Interviewer: The surface this antibody Fv covers is mostly helical, with adjoining loops and a little strand, on dihydroneopterin aldolase from Haemophilus influenzae.

The target sequence is: MDRVFIEELTVFAQIGVYDWEQQIKQKLVFDLEMAWDCKQAAETDDVVYCLNYAEVSQAIIDYVESKPFLLIERVAYEVADLLESRYQLQGLKIKLSKPKAVAQARNVGVLIVRGCLK

The starting Fv is: VH: QVQLVQSGAEVKKPGASVKVSCKASGYTFIYHAINWMRQAPGQGLEWMGWINPAIGITTYADKFQGRVTFTLDTSISTAYMELSRLRSDDTAVYYCARDGPGPIRSGYFDIWGQGTLVTVSS VL: DVVMTQSPLSLPVTLGQPASISCRSSQSLPRVLGKIYLHWYLQKPGQSPQLLIYELSNRFSGVPDRFSGSGSGTDFTLKISRVEAEDVGVYYCMQSLRLPLTFGQGTKLEIK

A model of the two together, with the target as the first chain:
């Protein structure tokens, strides 16, 4: 299955279970793979058949930055729901990272998989 | 000038299927999503799902999953909704509606078909 | 599911007077891609629904300027500044941010 991908999409969000976390914006990083059949776009050279990854990126930023969250699992699931609902994705992988969450780790995060990319 | 014209009223028995057509004119069919709604007599509106006519991918509301199928014939700019295993509580007016601009749904319905009454009675 | 709750369900209004319809969502409807995905429809007696207001506050083509939409978060309002006889019908709000798309129960506006 062809894939459209977005790497290292950075957002700044209110995220975390502690009161101090809710008073600041923290960096979250998204890496996405979205199942998308590219054949008809390639054959026609017509944008109507494309997944608009610029729009997808902006939708993620707008949604995540619009409200506070406690858990990155919730962020990842709500973003997946948003994208599936708007773009009818047949499959989706989201890696959501919170890079500075654990001082001794380079990175921590969640990886969720939906649809045909399971 | 832009319009959606639906097929005529139908009377069905429980257990049967119905297929409602929705013919689009006055615009480029694949540039707007098609949504399906229904309205039981004296009741409000209920969204059933939508289809992207450029790529043919469907989304069904969970309530209708397994009983409803959306299809297209892009050569005649027509969308279809088929509802199977009909029950008396499926009696309703069924509407197709055009989503706002773009092949991906904009989320509002700017043109509605005239509605198709489907009556399910024994 | 995002539940849309309209108030009032029945709205008798004197001609020429203002009317206001409330729509509350069970979850926040934030601005995404510059838009709030909250819309209003009017279903006149015996007719299909027709779009009035899209994306919170934009009047659809041909809709008189006496109709206006506003709100944020979970609370949204449709206002009619001066009700005319042609405004009779059932008004529905709808959210389209999350699946399934959901309508309010409807508000029946009548001239008293």
């Amino acid at each position: 299955m062809d894939r459209v991908f977005i790497e290292e999409l950075t957002v700044f969000a209110q995220i975390g279970v502690y009161d101090w976390e809710q008073q600041i914006k923290q960096k979250l990083v998204f890496d996405l793979e979205m199942a998308w059949d590219c054949k008809q776009a390639a054959e026609t050279d017509d944008v109507v058949y494309c997944l608009n990854y610029a729009e997808v990126s902006q939708a993620i930023i707008d949604y995540v930055e619009s409200k506070p969250f406690l858990l990155i699992e919730r962020v990842a699931y709500e973003v997946a729901d948003l994208l599936e609902s708007r773009y009818q994705l047949q499959g989706l992988k989201i890696k959501l990272s919170k890079p500075k969450a654990v001082a001794q780790a380079r990175n921590v995060g969640v990886l969720i998989v939906r649809g045909c990319l399971k | 000038q832009v319009q959606l014209v639906q097929s005529g009223a139908e009377v069905k028995k429980p257990g049967a299927s119905v297929k409602v057509s929705c013919k689009a004119s006055g615009y480029t069919f694949i540039y707007h999503a098609i949504n399906w709604m229904r309205q039981a007599p004296g009741q409000g509106l209920e969204w059933m799902g939508w289809i992207n006519p450029a790529i043919g991918i469907t989304t069904y509301a969970d309530k209708f999953q397994g009983r409803v199928t959306f299809t297209l014939d892009t050569s005649i700019s027509t969308a279809y909704m088929e509802l199977s295993r009909l029950r008396s509580d499926d009696t309703a007016v069924y509407y197709c509606a055009r989503d706002g601009p773009g092949p991906i749904r904009s989320g509002y319905f700017d043109i509605w078909g005239q509605g198709t009454l489907v009556t399910v009675s024994s | 599911d995002v539940v849309m709750t309209q108030s009032p369900l029945s709205l008798p209004v004197t001609l020429g007077q203002p009317a206001s319809i409330s729509c509350r969502s069970s979850q926040s409807l934030p601005r995404v891609l510059g838009k709030i995905y909250l819309h209003w429809y009017l279903q006149k007696p015996g007719q299909s629904p027709q779009l009035l207001i899209y994306e919170l506050s934009n009047r659809f083509s041909g809709v008189p300027d006496r109709f206006s939409g506003s709100g944020s978060g979970t609370d949204f309002t449709l206002k009619i500044s001066r009700v005319e006889a042609e405004d009779v019908g059932v008004y529905y709000c709808m959210q389209s941010l999350r699946l399934p798309l959901t309508f309010g129960q409807g508000t029946k506006l009548e001239i008293k």

How should I read the trials?

Designer: Every structure and binding outcome here is a computed prediction, not a measurement. Numbering runs sequentially along each chain. Binder residues are marked heavy or light, and all others are the target's. Each trial is compared with the working design, the best so far.

Interviewer: Start with heavy T58A+I104T+R105M. Heavy T58 grazes Q88, heavy I104 rests against Y87, and heavy R105 hydrogen-bonds to the S85 backbone. Give me a call: keep, cut, or indifferent?

Designer: Keep all three; predicted binding improves. Heavy A58 still grazes Q88, heavy T104 skims R86, and heavy M105 skims S85 and R86. These lighter contacts don't explain the gain, and no single replacement can take the credit.

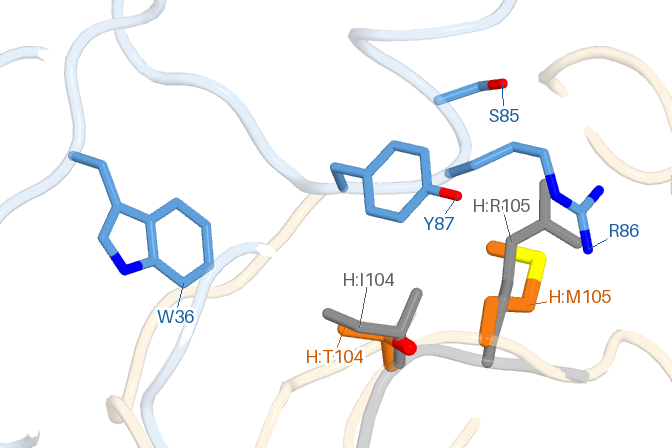
Heavy R105M and I104T are shown with target W36, S85, R86 and Y87, old side chains in gray, new in orange and target residues in blue. Dashes in these pictures mark polar contacts in a single prediction; the discussion ignores those that don't recur across predictions.

Interviewer: Good or bad for binding: heavy Y31R+A54V with light V32I? Heavy Y31 lies against V48, heavy A54 against Y49, and light V32 against A59, D62 and Y63.

Designer: Neither, as modelled, so the working design stands. Heavy R31 only brushes D46 and V48, while the other two retain their partners. Nearby, heavy N52 gains a hydrogen bond to Q88 as heavy I55 and I57 lose packing, perhaps an even trade.

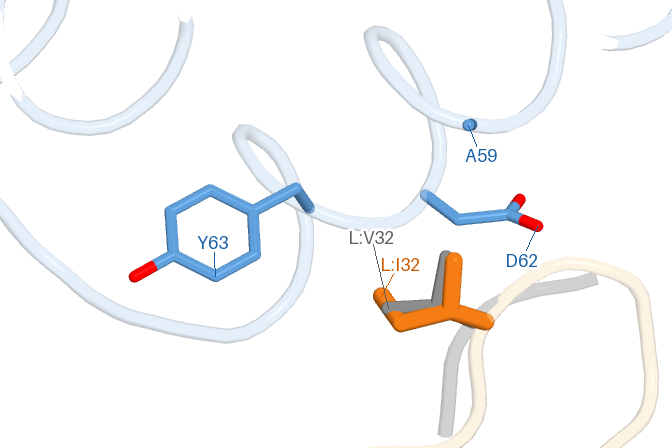
Light V32I is shown with target A59, D62 and Y63.

Interviewer: Light Y37W+L99Q, where the old residues lean on R86 and S85 respectively: keep or toss, binding-wise?

Designer: Keep both; computed binding improves. Light W37 stays against R86, and light Q99 holds the S85 contact while adding a hydrogen bond to its backbone. A polar side chain plausibly suits this helix end, where backbone groups are free to take partners.

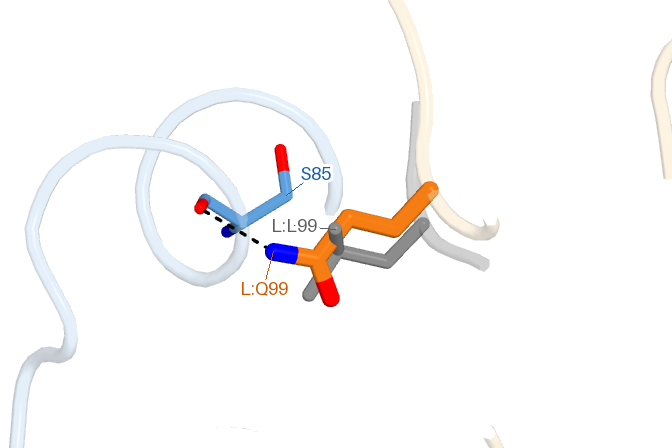
Light L99Q is shown with target S85.

Interviewer: Give me a call on heavy Y31F with light R31Y. The tyrosine sits against V48, and the arginine just reaches D62.

Designer: Cut; predicted binding worsens. Heavy F31 still meets V48, light Y31 brushes D62 and S66, and light V32 loses its packing against D62. Removing a positive charge near that aspartate may hurt, but the two replacements aren't separated.

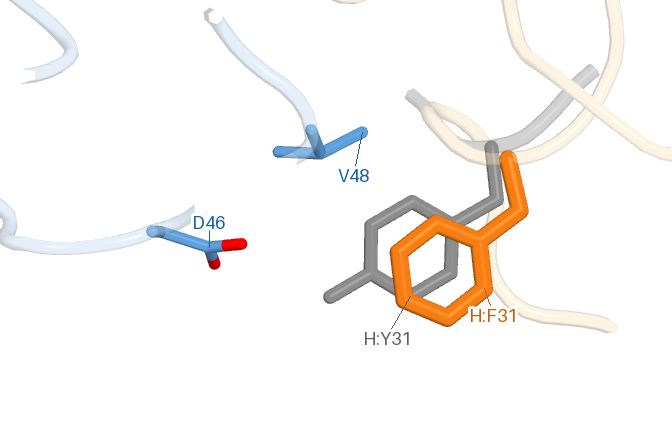
Heavy Y31F is shown with target D46 and V48.

Interviewer: Light W37Y turns the tryptophan against R86 back into tyrosine. Good or bad for binding?

Designer: Neither, by prediction, so tryptophan stays. Either ring lies against R86. That points to light L99Q as the likely source of the earlier pair's gain.

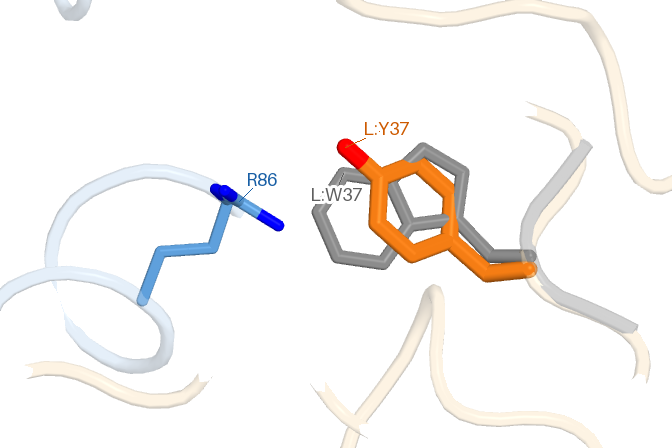
Light W37Y is shown with target R86.

Interviewer: Light P30S, replacing a proline that rests on S66: keep or toss?

Designer: Toss; modelled binding worsens. The serine hydrogen-bonds to S66, but light W37 loses its packing against R86. Proline restricts the backbone, so it may hold this loop in a shape worth more than the new bond.

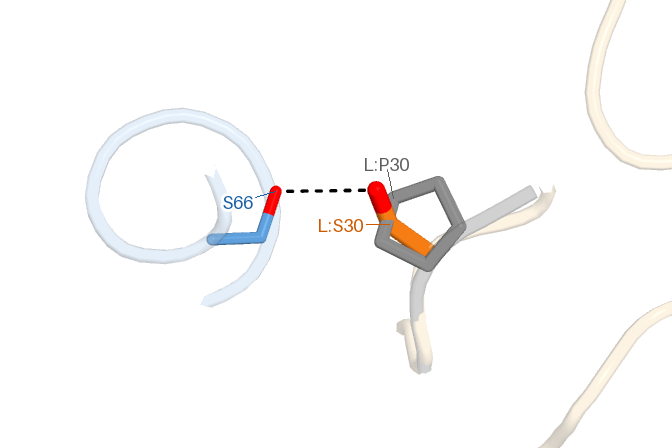
Light P30S is shown with target S66.

Interviewer: Now light V32I alone, where valine nestles against A59, D62 and Y63. Keep, cut, or indifferent?

Designer: Indifferent; predicted binding is flat, and valine remains. Isoleucine meets the same residues, so this patch of helix seems to accept the extra carbon without rewarding it.

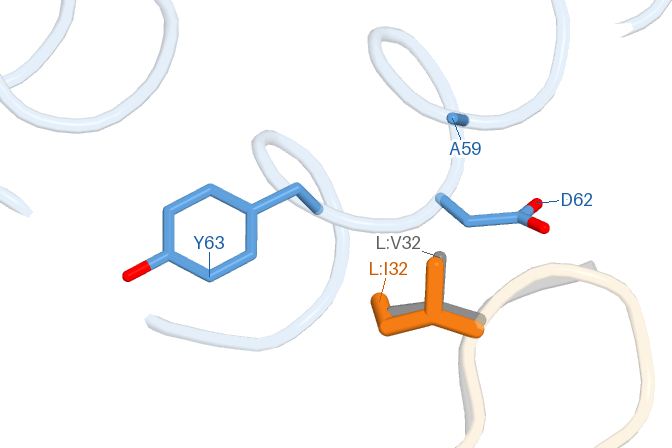
Light V32I is shown with target A59, D62 and Y63.

Interviewer: Good or bad: heavy W50Q+N52Q with light L33H? Heavy W50 presses on Q88, which heavy N52 grazes. Light L33 covers E55, Q58 and A59, and its backbone hydrogen-bonds to D62.

Designer: Bad, by a large predicted margin, so all three are dropped. The Fv's placement becomes too uncertain to read new contacts. Losing hydrophobic packing on both chains at once is a plausible cause, though the blame can't be divided.

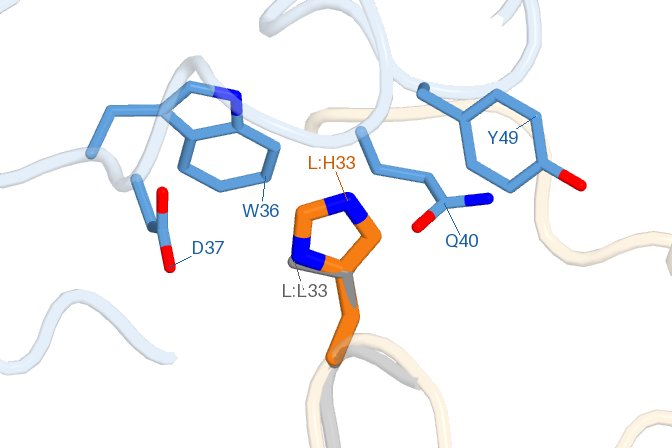
Light L33H is shown with target W36, D37, Q40 and Y49, the old binder laid onto the new pose.

Interviewer: Take heavy I57L+M105R. The isoleucine touches Q88 and Q90 and bonds to Q88 through its backbone; the methionine's backbone bonds to R86. Keep or toss?

Designer: Keep both; computed binding improves slightly. Those contacts survive, and the restored heavy R105 adds a hydrogen bond to the S85 backbone. Light P30 also settles against Y63, and light L97 against L82. The benefit may be a closer overall fit, from either replacement or both.

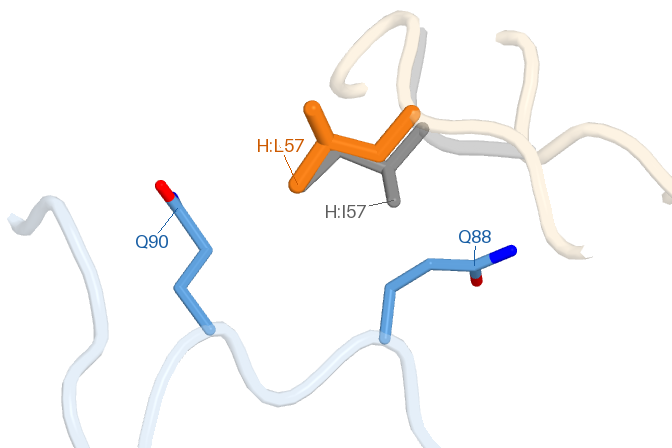
Heavy I57L is shown with target Q88 and Q90.

Interviewer: Your call on heavy Y31R with light W37Y+Q99T? Heavy Y31 meets V48 and light W37 meets R86. Light Q99 now bonds to the E84 backbone, and lies against S85, bonding to it through its own backbone.

Designer: Indifferent; predicted binding is flat, so nothing carries forward. Heavy R31 forms a salt bridge with D46, and light Y37 hydrogen-bonds to R86. However, light T99 retains only the S85 packing, and light R98 loses a salt bridge with D81. Gains and losses may cancel.

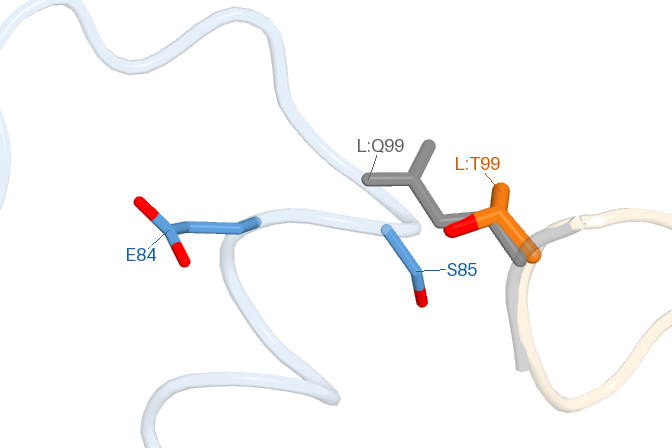
Light Q99T is shown with target E84 and S85.

Interviewer: Light R98F replaces an arginine that hydrogen-bonds to Y63 and pairs with the charge of D81. Good or bad for binding?

Designer: Good, in the prediction, and it joins the working design. The phenylalanine lies against Y63, D81 and L82. A ring probably suits the tyrosine and leucine there, whereas arginine's polar bonds must repay the cost of shedding water.

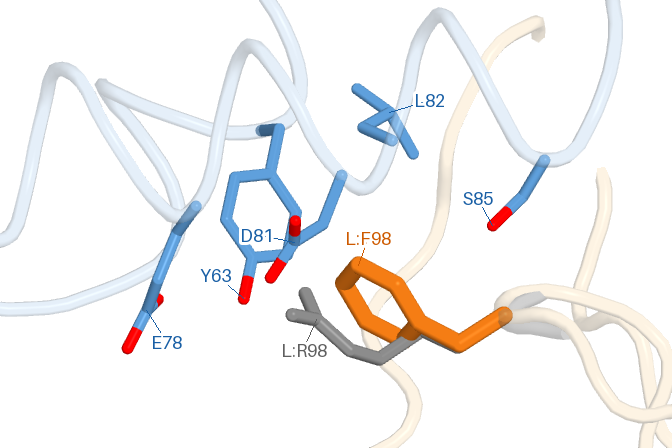
Light R98F is shown with target Y63, E78, D81, L82 and S85.

Interviewer: Consider heavy N52Q+I55F with light Q99R. Heavy N52 now hydrogen-bonds to Q88, heavy I55 touches W36, and light Q99 bonds to E84 and S85. Keep or toss?

Designer: Either. Modelled binding is about the same, so the working design stands. Heavy F55 spans W36 and Y49, but heavy Q52 only grazes Q88. Light R99 holds S85 and trades the E84 bond for packing. Added surface may offset the lost bonds.

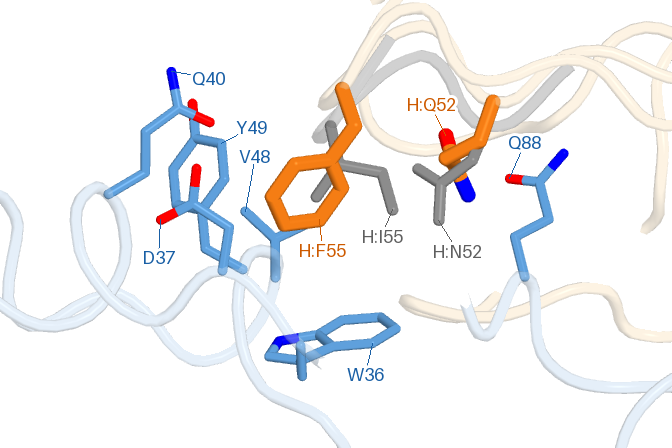
Heavy I55F and N52Q are shown with target W36, D37, Q40, V48, Y49 and Q88.

Interviewer: Give me a call on light V32I+W37E. The valine contacts A59, D62 and Y63, and the tryptophan flanks R86.

Designer: Cut; predicted binding worsens. Light I32 keeps the same partners, and light E37 forms a salt bridge with R86. Yet R86 loses its packing with light L33 and its bond to heavy R105, whose like charge now sits close. Since light V32I alone is neutral in an earlier trial, the glutamate is the likelier cause.

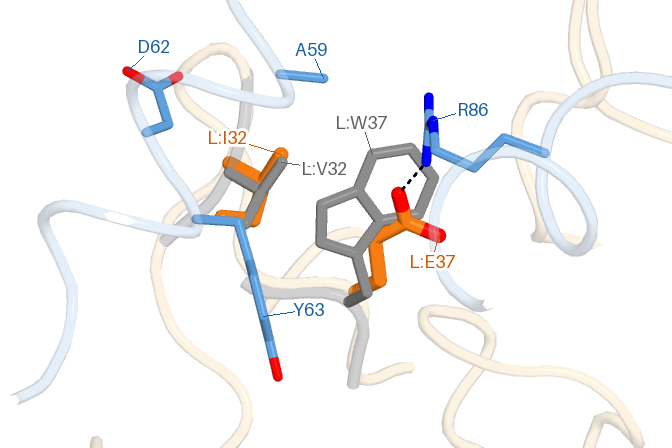
Light V32I and W37E are shown with target A59, D62, Y63 and R86.

Interviewer: Good or bad: heavy I51N with light Q99S? The isoleucine hardly reaches Q88, and the glutamine bonds to E84 and S85.

Designer: Neither, as computed, and they aren't adopted. Heavy N51 remains marginal to Q88. Light S99 loses the E84 bond but holds S85, suggesting that the E84 bond is dispensable.

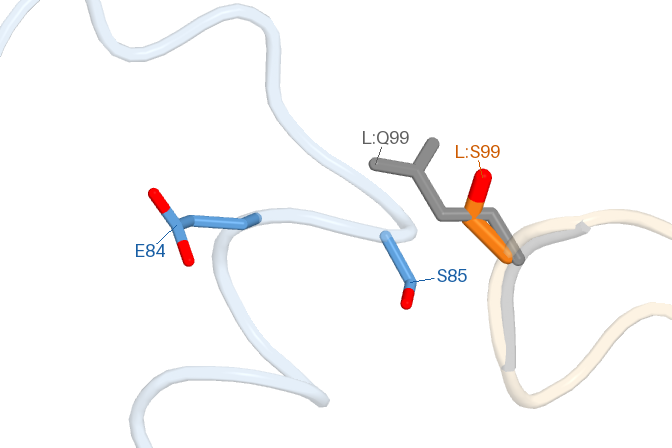
Light Q99S is shown with target E84 and S85.

Interviewer: Heavy I55H with light Q99N changes the isoleucine on W36 and that same glutamine at E84 and S85. Keep or toss?

Designer: Either. Predicted binding hardly moves, so the working design is unchanged. Heavy H55 touches W36 and Q88, while light N99 retains S85 without the E84 bond. Both positions appear tolerant.

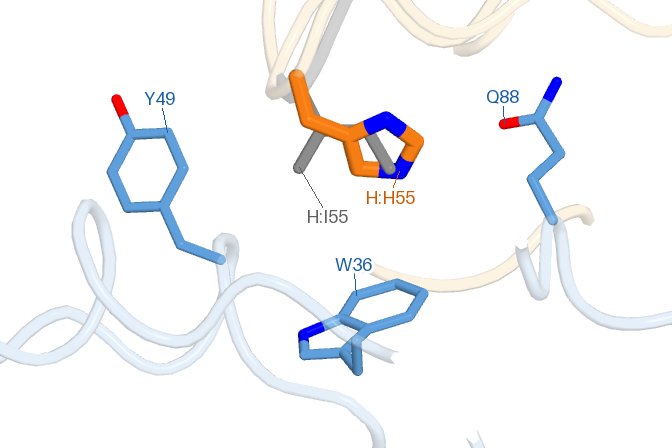
Heavy I55H is shown with target W36, Y49 and Q88.

Interviewer: What about heavy R105Q with light W37Y+Q99T? The arginine bonds to S85 and R86, the tryptophan rests on R86, and the glutamine bonds to E84 and S85. Keep, cut, or indifferent?

Designer: Indifferent; computed binding is flat, and none is taken up. Heavy Q105 merely skims S85 and R86, but light Y37 hydrogen-bonds to R86 and light T99 to S85, both with packing intact. The light chain may make up what the heavy chain loses.

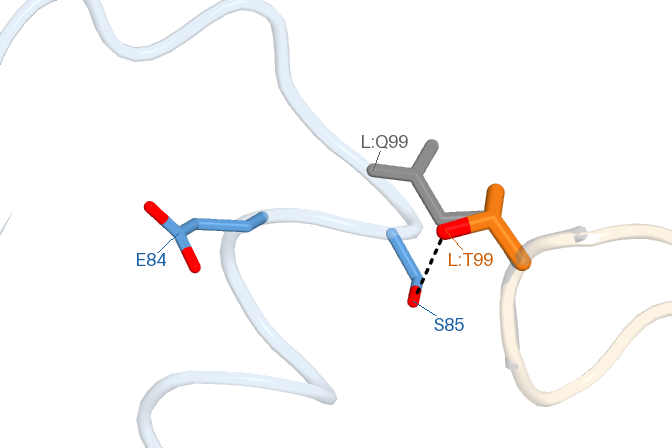
Light Q99T is shown with target E84 and S85.

Interviewer: Which design comes out best overall?

Designer: The one with heavy I57L+T58A+I104T and light Y37W+R98F+L99Q. It is predicted to bind far better than the start, with a confidently modelled interface.

Its sequence is: VH: QVQLVQSGAEVKKPGASVKVSCKASGYTFIYHAINWMRQAPGQGLEWMGWINPAIGLATYADKFQGRVTFTLDTSISTAYMELSRLRSDDTAVYYCARDGPGPTRSGYFDIWGQGTLVTVSS VL: DVVMTQSPLSLPVTLGQPASISCRSSQSLPRVLGKIWLHWYLQKPGQSPQLLIYELSNRFSGVPDRFSGSGSGTDFTLKISRVEAEDVGVYYCMQSLFQPLTFGQGTKLEIK

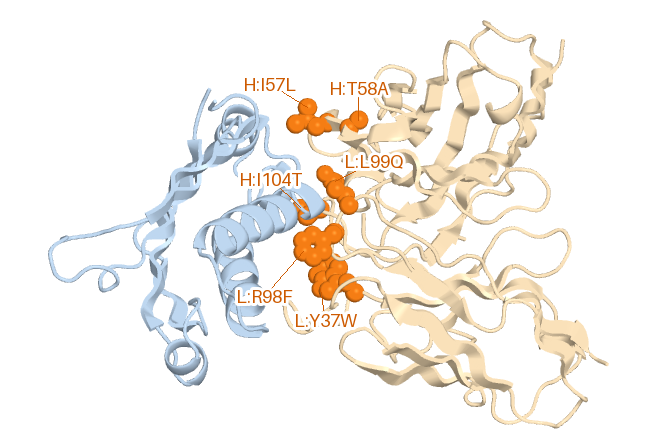
The whole final complex is shown with the target pale blue, the binder pale orange and side chains that differ from the start as orange spheres.

Interviewer: So what does this target want from a binder?

Designer: The predictions most clearly favor phenylalanine at light 98, against Y63, D81 and L82. They also favor a polar residue at light 99 beside S85: glutamine serves, and threonine, serine, asparagine and arginine appear tolerated in combinations. Proline suits light 30, valine or isoleucine suits light 32, and tryptophan or tyrosine at light 37 suits R86.

On the heavy chain, the favored design surrounds Q88 with packing from heavy W50 and L57 and hydrogen bonds from heavy N52, heavy T59 and the heavy L57 backbone. Heavy Y31, A54, I55 and P103 cover the hydrophobic patch of target W36, V48 and Y49, while heavy T104 and R105 meet the stretch from S85 to Y87. These roles rest on modelled contacts, as none is tested alone.

The predictions argue against changing heavy W50, heavy N52 and light L33 together to the polar residues tried, and against pairing heavy Y31F with light R31Y. They also discourage giving up a well-placed ring just for a polar bond: the designs with serine at light 30 or glutamate at light 37 gain such a bond, yet both are expected to bind less well.